# Mutating a nanobody against a BrnT family toxin

The target is a BrnT family toxin from Saprospirales.

Target sequence: MPKFEWDDNKNESNQRKHKISFEDASDVFNDEDRLHYVVKRNDETRYVTIGKAFQVFVTVVYTMRELIIRIISARRSSKEERNEYLANKFSKSDDNNE

Starting nanobody, numbered sequentially along its chain: QVQLVESGGGLVQPRGSLRLSCAASGFTGKIDMASWYRQAPGKEREMVSTIQTIDDKTNYSDSVKGRFTISRDNAKNTVYLHMNSLKPEDTAVYYCNAALGRRAPWGQGTQVTVSS

Here is the predicted structure of the unmutated complex.
Amino acid sequence: MPKFEWDDNKNESNQRKHKISFEDASDVFNDEDRLHYVVKRNDETRYVTIGKAFQVFVTVVYTMRELIIRIISARRSSKEERNEYLANKFSKSDDNNE
Amino acid sequence: QVQLVESGGGLVQPRGSLRLSCAASGFTGKIDMASWYRQAPGKEREMVSTIQTIDDKTNYSDSVKGRFTISRDNAKNTVYLHMNSLKPEDTAVYYCNAALGRRAPWGQGTQVTVSS
Repeated sequence: MPKFEWDDNKNESNQRKHKISFEDASDVFNDEDRLHYVVKRNDETRYVTIGKAFQVFVTVVYTMRELIIRIISARRSSKEERNEYLANKFSKSDDNNE
Repeated sequence: QVQLVESGGGLVQPRGSLRLSCAASGFTGKIDMASWYRQAPGKEREMVSTIQTIDDKTNYSDSVKGRFTISRDNAKNTVYLHMNSLKPEDTAVYYCNAALGRRAPWGQGTQVTVSS
């Protein structure tokens, strides 16, 4: 299980804005079907993952500090993001039925 | 289909060395990030090293720091874990996880056994 960190004030504001705590959003990293994106490439690389946290689809922006995942923001995934997740998951499942 | 294949595991004496390979197949883009995990019998899978391949930023767990080195070969879309000064507690199945396009697949794992 990776370790997590975040700014407590950001977590609080994220909860007010998106109704998701970073504690709960971190469960997305247990989803083996989660999607991965890179969104920034300047001096700090940022990553986005889309997946399920406690049966809720979340989109989490994070960076890596050593082996620690630093969560920057978390929100509920859009319909398009959920559809992409499901399309990728079911493509893998079709392969497994052979 | 995009896959990761680990290789290079085996049986080794204490203080010995191994090089693990994690090769991406079915993928022609760049690997954005890769990590090596290990899972010993009866234990949870743990991350031991990561590389952010955009800037080659590497990191290690305290248990392997100074003994293991993660690296990559861009031309082969392959990530390596060079393991030196191996100890019995390094005995585990080693897994590679890598960001390949929009997917982050796992390999099937390669067994490393350090005999006493």

All structures and binding effects here come from computation, not measurement.

## D32T/R102L

D32T/R102L yields a binder predicted to grip the target less firmly than the starting design. Originally, binder Asp32 in CDR1 rests against target Val38, while binder Arg102 in CDR3 pairs backbones with target His36, hydrogen-bonds to Tyr37 and forms a salt bridge with Glu84. Leucine cannot supply those polar side-chain interactions, but the mutant has no reliable placement, and neither mutation can be blamed alone.

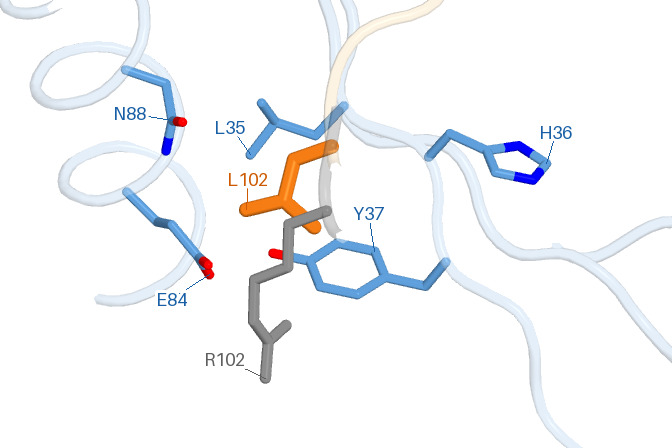
R102L beside target His36, Tyr37 and Glu84, with the old side chain gray, the new one orange and target residues blue. Dashes in these pictures mark polar contacts in a single prediction; the description keeps to bonds found in a majority of the models.

## Q52R/I54V

Under Q52R/I54V, the interface is expected to weaken. In the binder's CDR2, Gln52 hydrogen-bonds to target Tyr47 and lies against Met64, while binder Ile54 only grazes target Val38 and Thr45. A long, charged arginine may fit poorly in glutamine's place, though the mutant's position is too uncertain to tell.

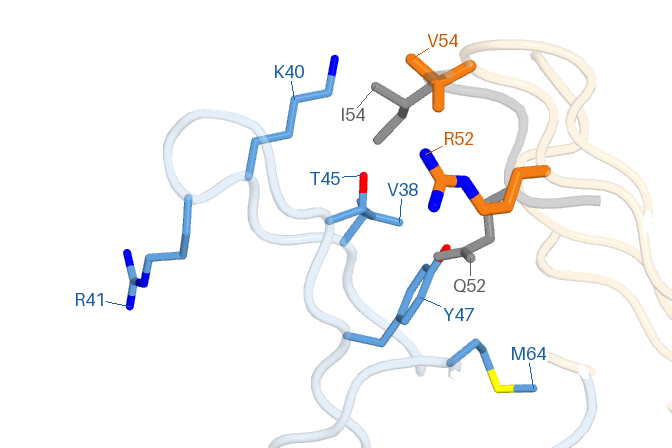
Q52R/I54V with target Val38, Thr45, Tyr47 and Met64.

## D32P

With the starting design still the baseline, D32P sharply lowers predicted affinity. Proline removes the charge and backbone NH of the binder residue beside target Val38. It may distort CDR1, although no dependable model of the complex emerges.

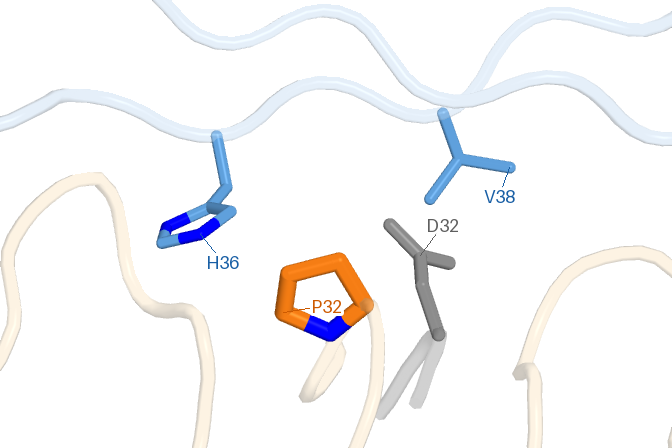
D32P near target His36 and Val38.

## I54Q

According to the prediction, the I54Q mutant binds about as well as the starting design. Where isoleucine skims target Val38 and Thr45, glutamine reaches target Lys40, touching it and forming a hydrogen bond. That bond may only repay the cost of displacing water, and the mutation is not kept.

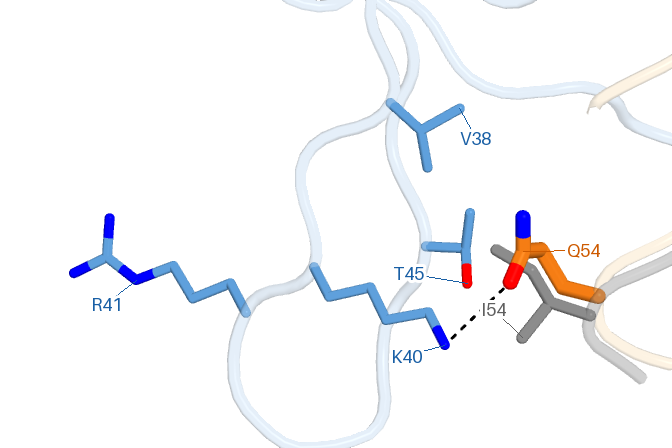
I54Q among target Val38, Lys40 and Thr45.

## T50E/A104S

By the model's reckoning, T50E/A104S makes a weaker binder than the starting design. Binder Thr50 sits against target Leu67, and binder Ala104 brushes target Arg34 and His36. A carboxylate beside leucine is plausibly unfavorable, but the mutations come together and the new contacts cannot be trusted.

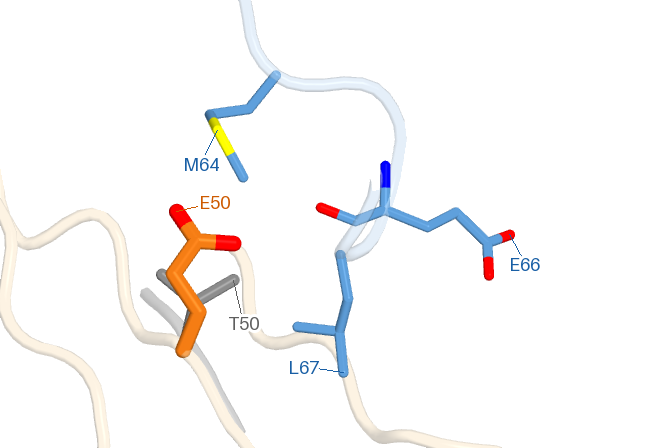
T50E with target Met64, Glu66 and Leu67.

## D55E

D55E yields a binder predicted to hold the target more firmly than the starting design. Asp55 in the binder's CDR2 has no lasting contact, whereas glutamate leans on target Thr45 and hydrogen-bonds to it. Binder Ile54 also settles against target Val38. The charge is unchanged, so the extra methylene's reach probably explains the gain. This becomes the best design so far.

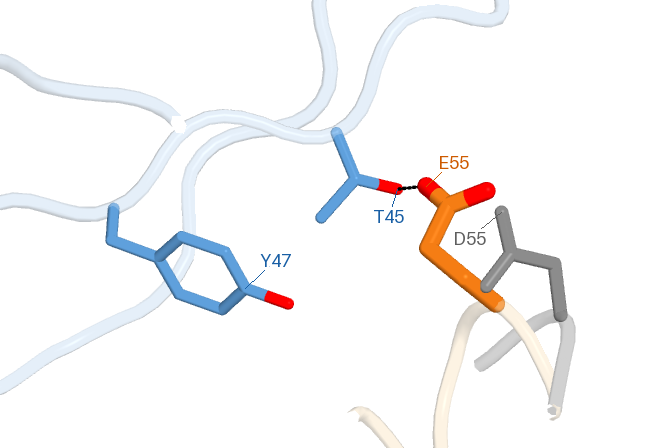
D55E beside target Thr45 and Tyr47.

## M33Y

Under M33Y, the modelled interface becomes much stronger than in the best design so far. Methionine at this CDR1 position lies against target Tyr47 and Met64. Tyrosine keeps both, adds target His36, and hydrogen-bonds to target Arg34 and Tyr62. Binder Thr50 now meets target Met64, whose backbone bonds to binder Gln52. A ring with a polar tip seems to suit this partly aromatic, partly polar surface. M33Y is carried forward.

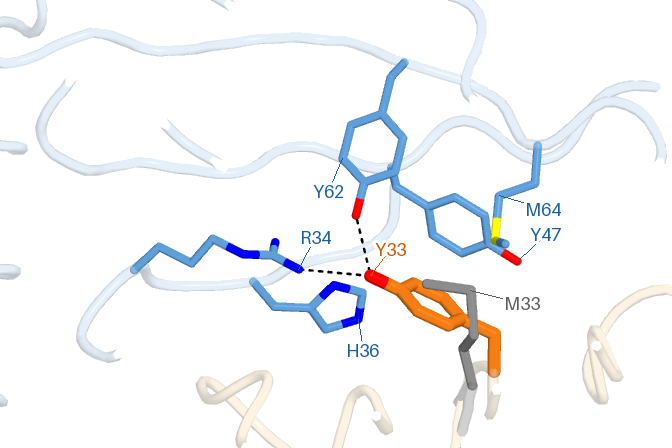
M33Y amid target Arg34, His36, Tyr47, Tyr62 and Met64.

## I54L/G101P

Relative to the best design so far, I54L/G101P raises predicted affinity, and both mutations are kept. Their own contacts do not explain why: binder residue 54 still rests on target Val38, and residue 101 still grazes target His36. Elsewhere, binder Tyr33 presses against target Tyr62, and binder Arg103 engages target Asn88 and Lys92. Binder Gln52 loses its packing with target Met64, and binder Arg102 its salt bridge to target Glu84. Proline might steady CDR3, but its effect is not isolated.

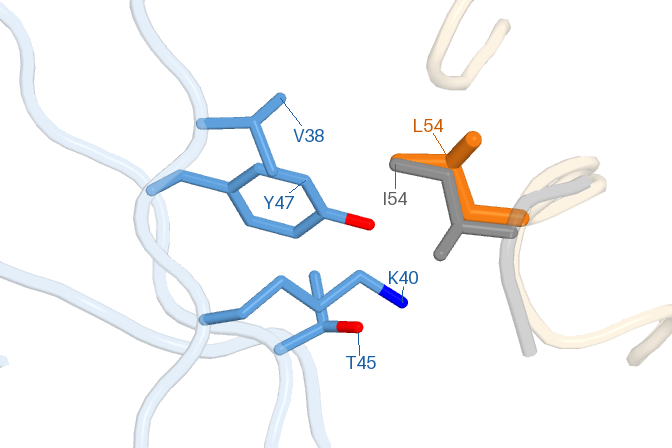
I54L with target Val38, Lys40, Thr45 and Tyr47.

## D32S/Y33K

The D32S/Y33K mutant is predicted to bind far worse than the best design so far. In that design, binder Asp32 hydrogen-bonds to target His36, and binder Tyr33 nestles among target His36, Tyr47, Tyr62 and Met64. The mutant cannot be placed with confidence, but losing both a carboxylate and a ring, while adding positive charge near target Arg34, is plausibly costly.

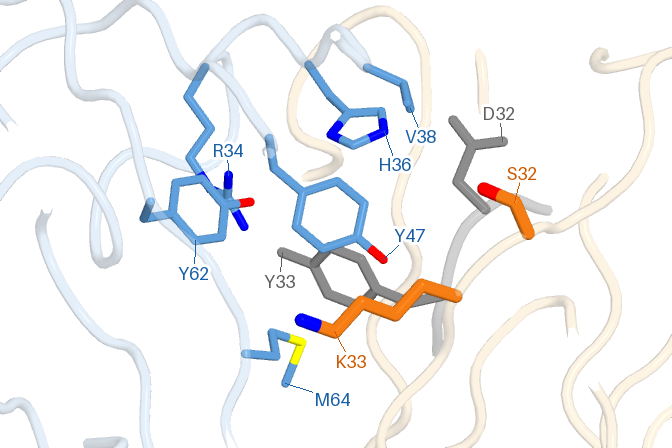
D32S/Y33K overlaid on the earlier design's pose, with target Arg34, His36, Tyr47 and Tyr62.

## Y33F/R102I

The model rates Y33F/R102I a much weaker binder than the best design so far. Phenylalanine retains target Tyr47 and Met64 but lacks the hydroxyl that bonds to Tyr62. Isoleucine only skims target Leu35 and Asn88, giving up arginine's hydrogen bonds to His36 and Asn88 and its contact with Tyr37. The binder shifts, and its Gln52 and Arg103 also lose hydrogen bonds. Either mutation could be responsible.

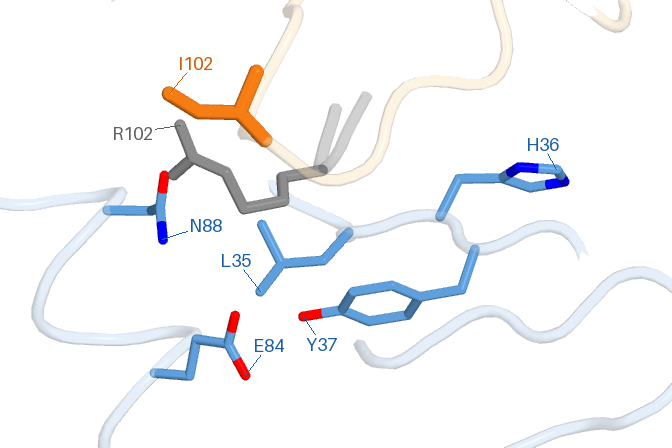
R102I near target Leu35, His36, Tyr37 and Asn88.

## D32T

D32T yields a binder expected to grip far less firmly than the best design so far. Threonine still touches target Val38 but loses aspartate's packing and hydrogen bond with target His36. Binder Tyr33 and Thr50 also part from target Met64, and binder Gln52 loses its bond to target Tyr47. New CDR3 contacts with target Glu84 and His36 do not compensate. Aspartate thus appears to help seat the neighboring binder residues.

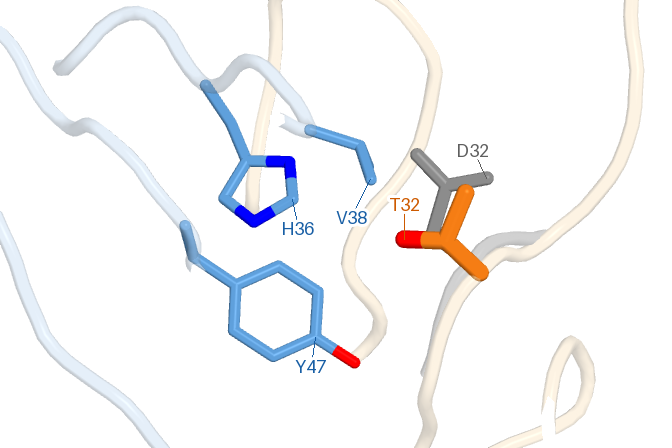
D32T beside target His36, Val38 and Tyr47.

## Y33M/T58I/A99L

Under Y33M/T58I/A99L, the computed interface grows stronger, making this the best design so far. Binder Ala99 touches only target His36, whereas leucine spans His36 and Tyr47. The restored binder Met33 keeps target Tyr47 and Met64 but gives up His36 and Tyr62, and binder residue 58 makes no stable contact in either form. Leucine may fill some of the space tyrosine vacates, although the gain belongs to the three mutations together.

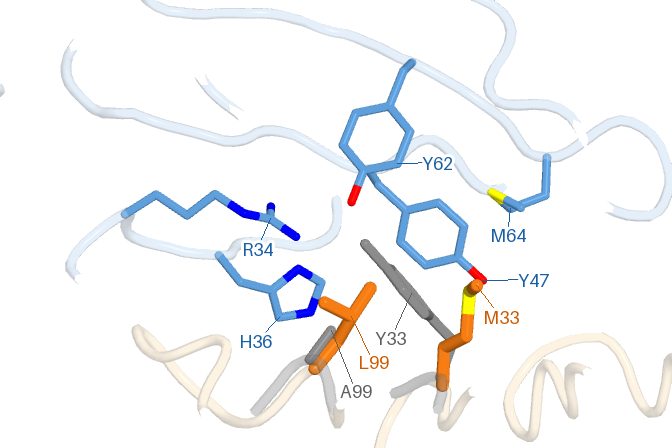
Y33M/A99L with target His36, Tyr47, Tyr62 and Met64.

## L54I

With the best design so far as the baseline, L54I leaves predicted affinity about level. Both isomers rest against target Val38, which seems indifferent to where the side chain branches. Binder Asp32 and Arg102 shed some contact without evident cost. Leucine stays.

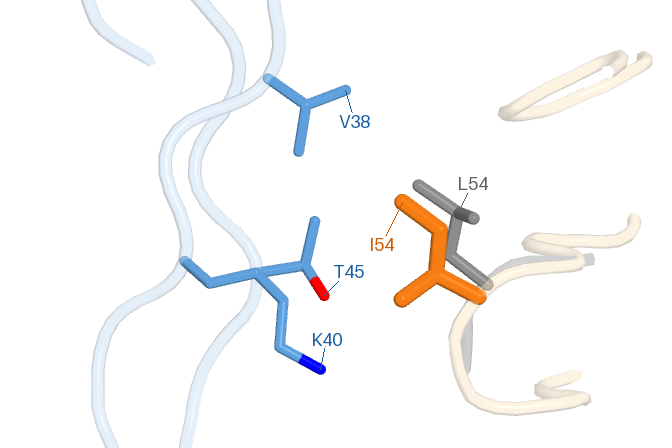
L54I near target Val38, Lys40 and Thr45.

## L99V

According to the prediction, the L99V mutant binds far worse than the best design so far. The shorter valine touches target His36 but no longer reaches Tyr47. Binder Asp32 also lets go of target His36, and binder Arg102 loses a backbone hydrogen bond to target Asn88. This single mutation suggests that leucine's length supports the surrounding interface.

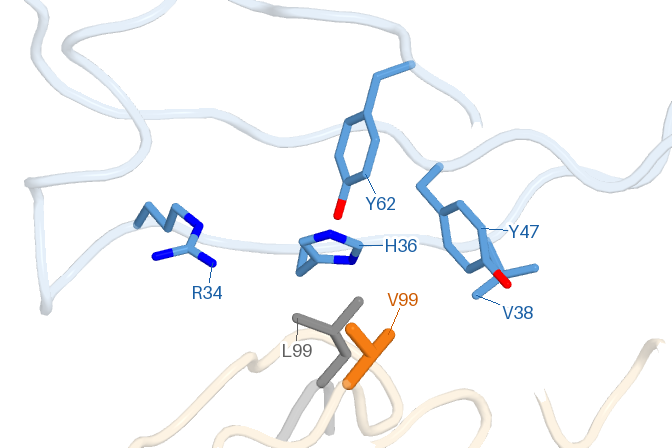
L99V beside target His36 and Tyr47.

## M33I/R103T

By the model's reckoning, M33I/R103T binds more weakly than the best design so far. Isoleucine keeps target Tyr47 but loses Met64, while threonine trades arginine's hydrogen bond to target Asn88 for glancing contacts. Binder Leu99 also slips off target Tyr47. Both replacements are shorter, so lost reach at either site is a plausible cause.

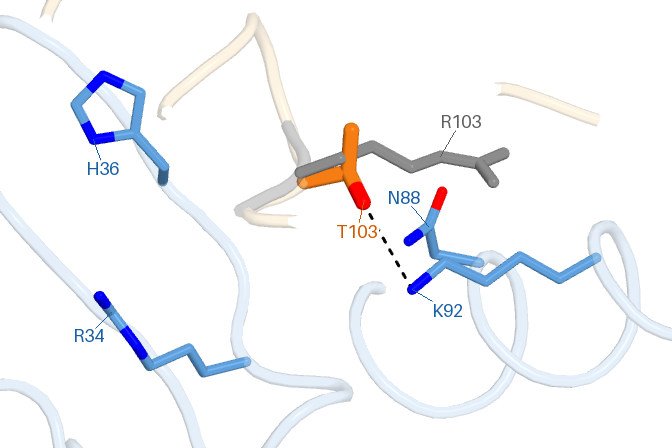
R103T among target Arg34, His36, Asn88 and Lys92.

## Q52V/N59Y/R103Y

Q52V/N59Y/R103Y gives a looser predicted grip than the best design so far. The tyrosines preserve existing partners: binder residue 59 still lies against target Glu66 and Leu67, and residue 103 still hydrogen-bonds to target Asn88. Valine, however, loses glutamine's bond to target Tyr47 and its contact with Met64, and packing thins elsewhere. Q52V is the likeliest cause, though it is not tested alone.

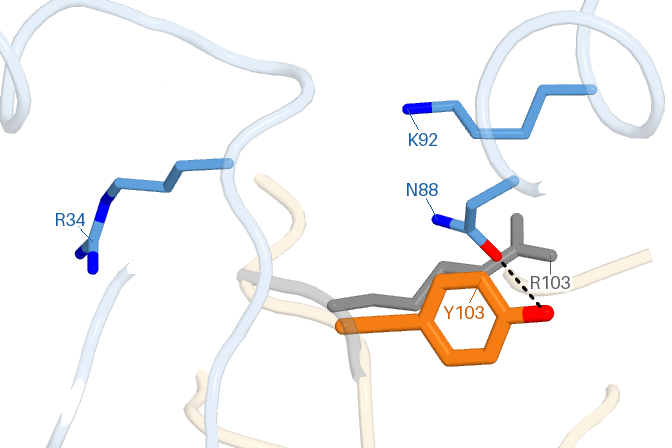
R103Y with target Arg34, Asn88 and Lys92.

## What this target wants from a binder

The best design overall carries I54L/D55E/T58I/A99L/G101P and is predicted to bind far better than the start, with a confidently modelled interface.

Final sequence: QVQLVESGGGLVQPRGSLRLSCAASGFTGKIDMASWYRQAPGKEREMVSTIQTLEDKINYSDSVKGRFTISRDNAKNTVYLHMNSLKPEDTAVYYCNALLPRRAPWGQGTQVTVSS

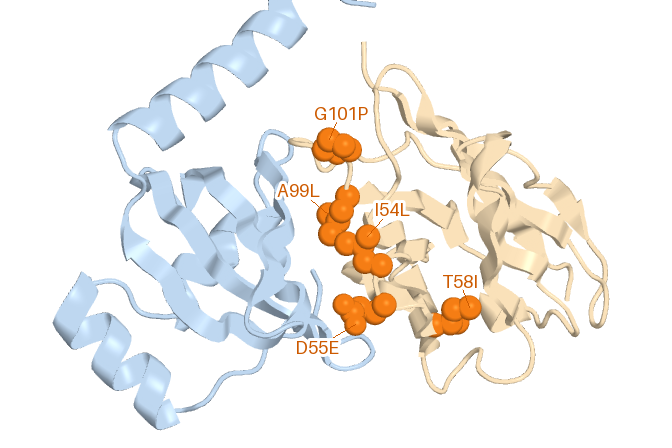
The final complex, with the target pale blue, the binder pale orange and side chains that differ from the start as orange spheres.

The predictions favor a binder that covers target His36, Tyr47 and Met64. Binder Asp32 and Gln52 supply hydrogen bonds there, while Met33 and Leu99 supply long nonpolar side chains. With alanine at binder position 99, tyrosine at 33 is much preferred to methionine.

Around this center, the predictions favor glutamate at binder position 55 to reach target Thr45, and accept leucine or isoleucine at 54 against target Val38. Binder Met47, Thr50 and Asn59 cover target Leu67. Binder Arg102 pairs backbones with target His36 and, like binder Arg103, bonds to target Asn88, although neither arginine is tested alone.

The clearest things to avoid are proline or threonine at binder position 32 and shortening Leu99 to valine. Combined mutants also caution, less conclusively, against new charges at binder positions 33, 50 and 52, and against replacing Gln52 or Arg102 with aliphatic residues.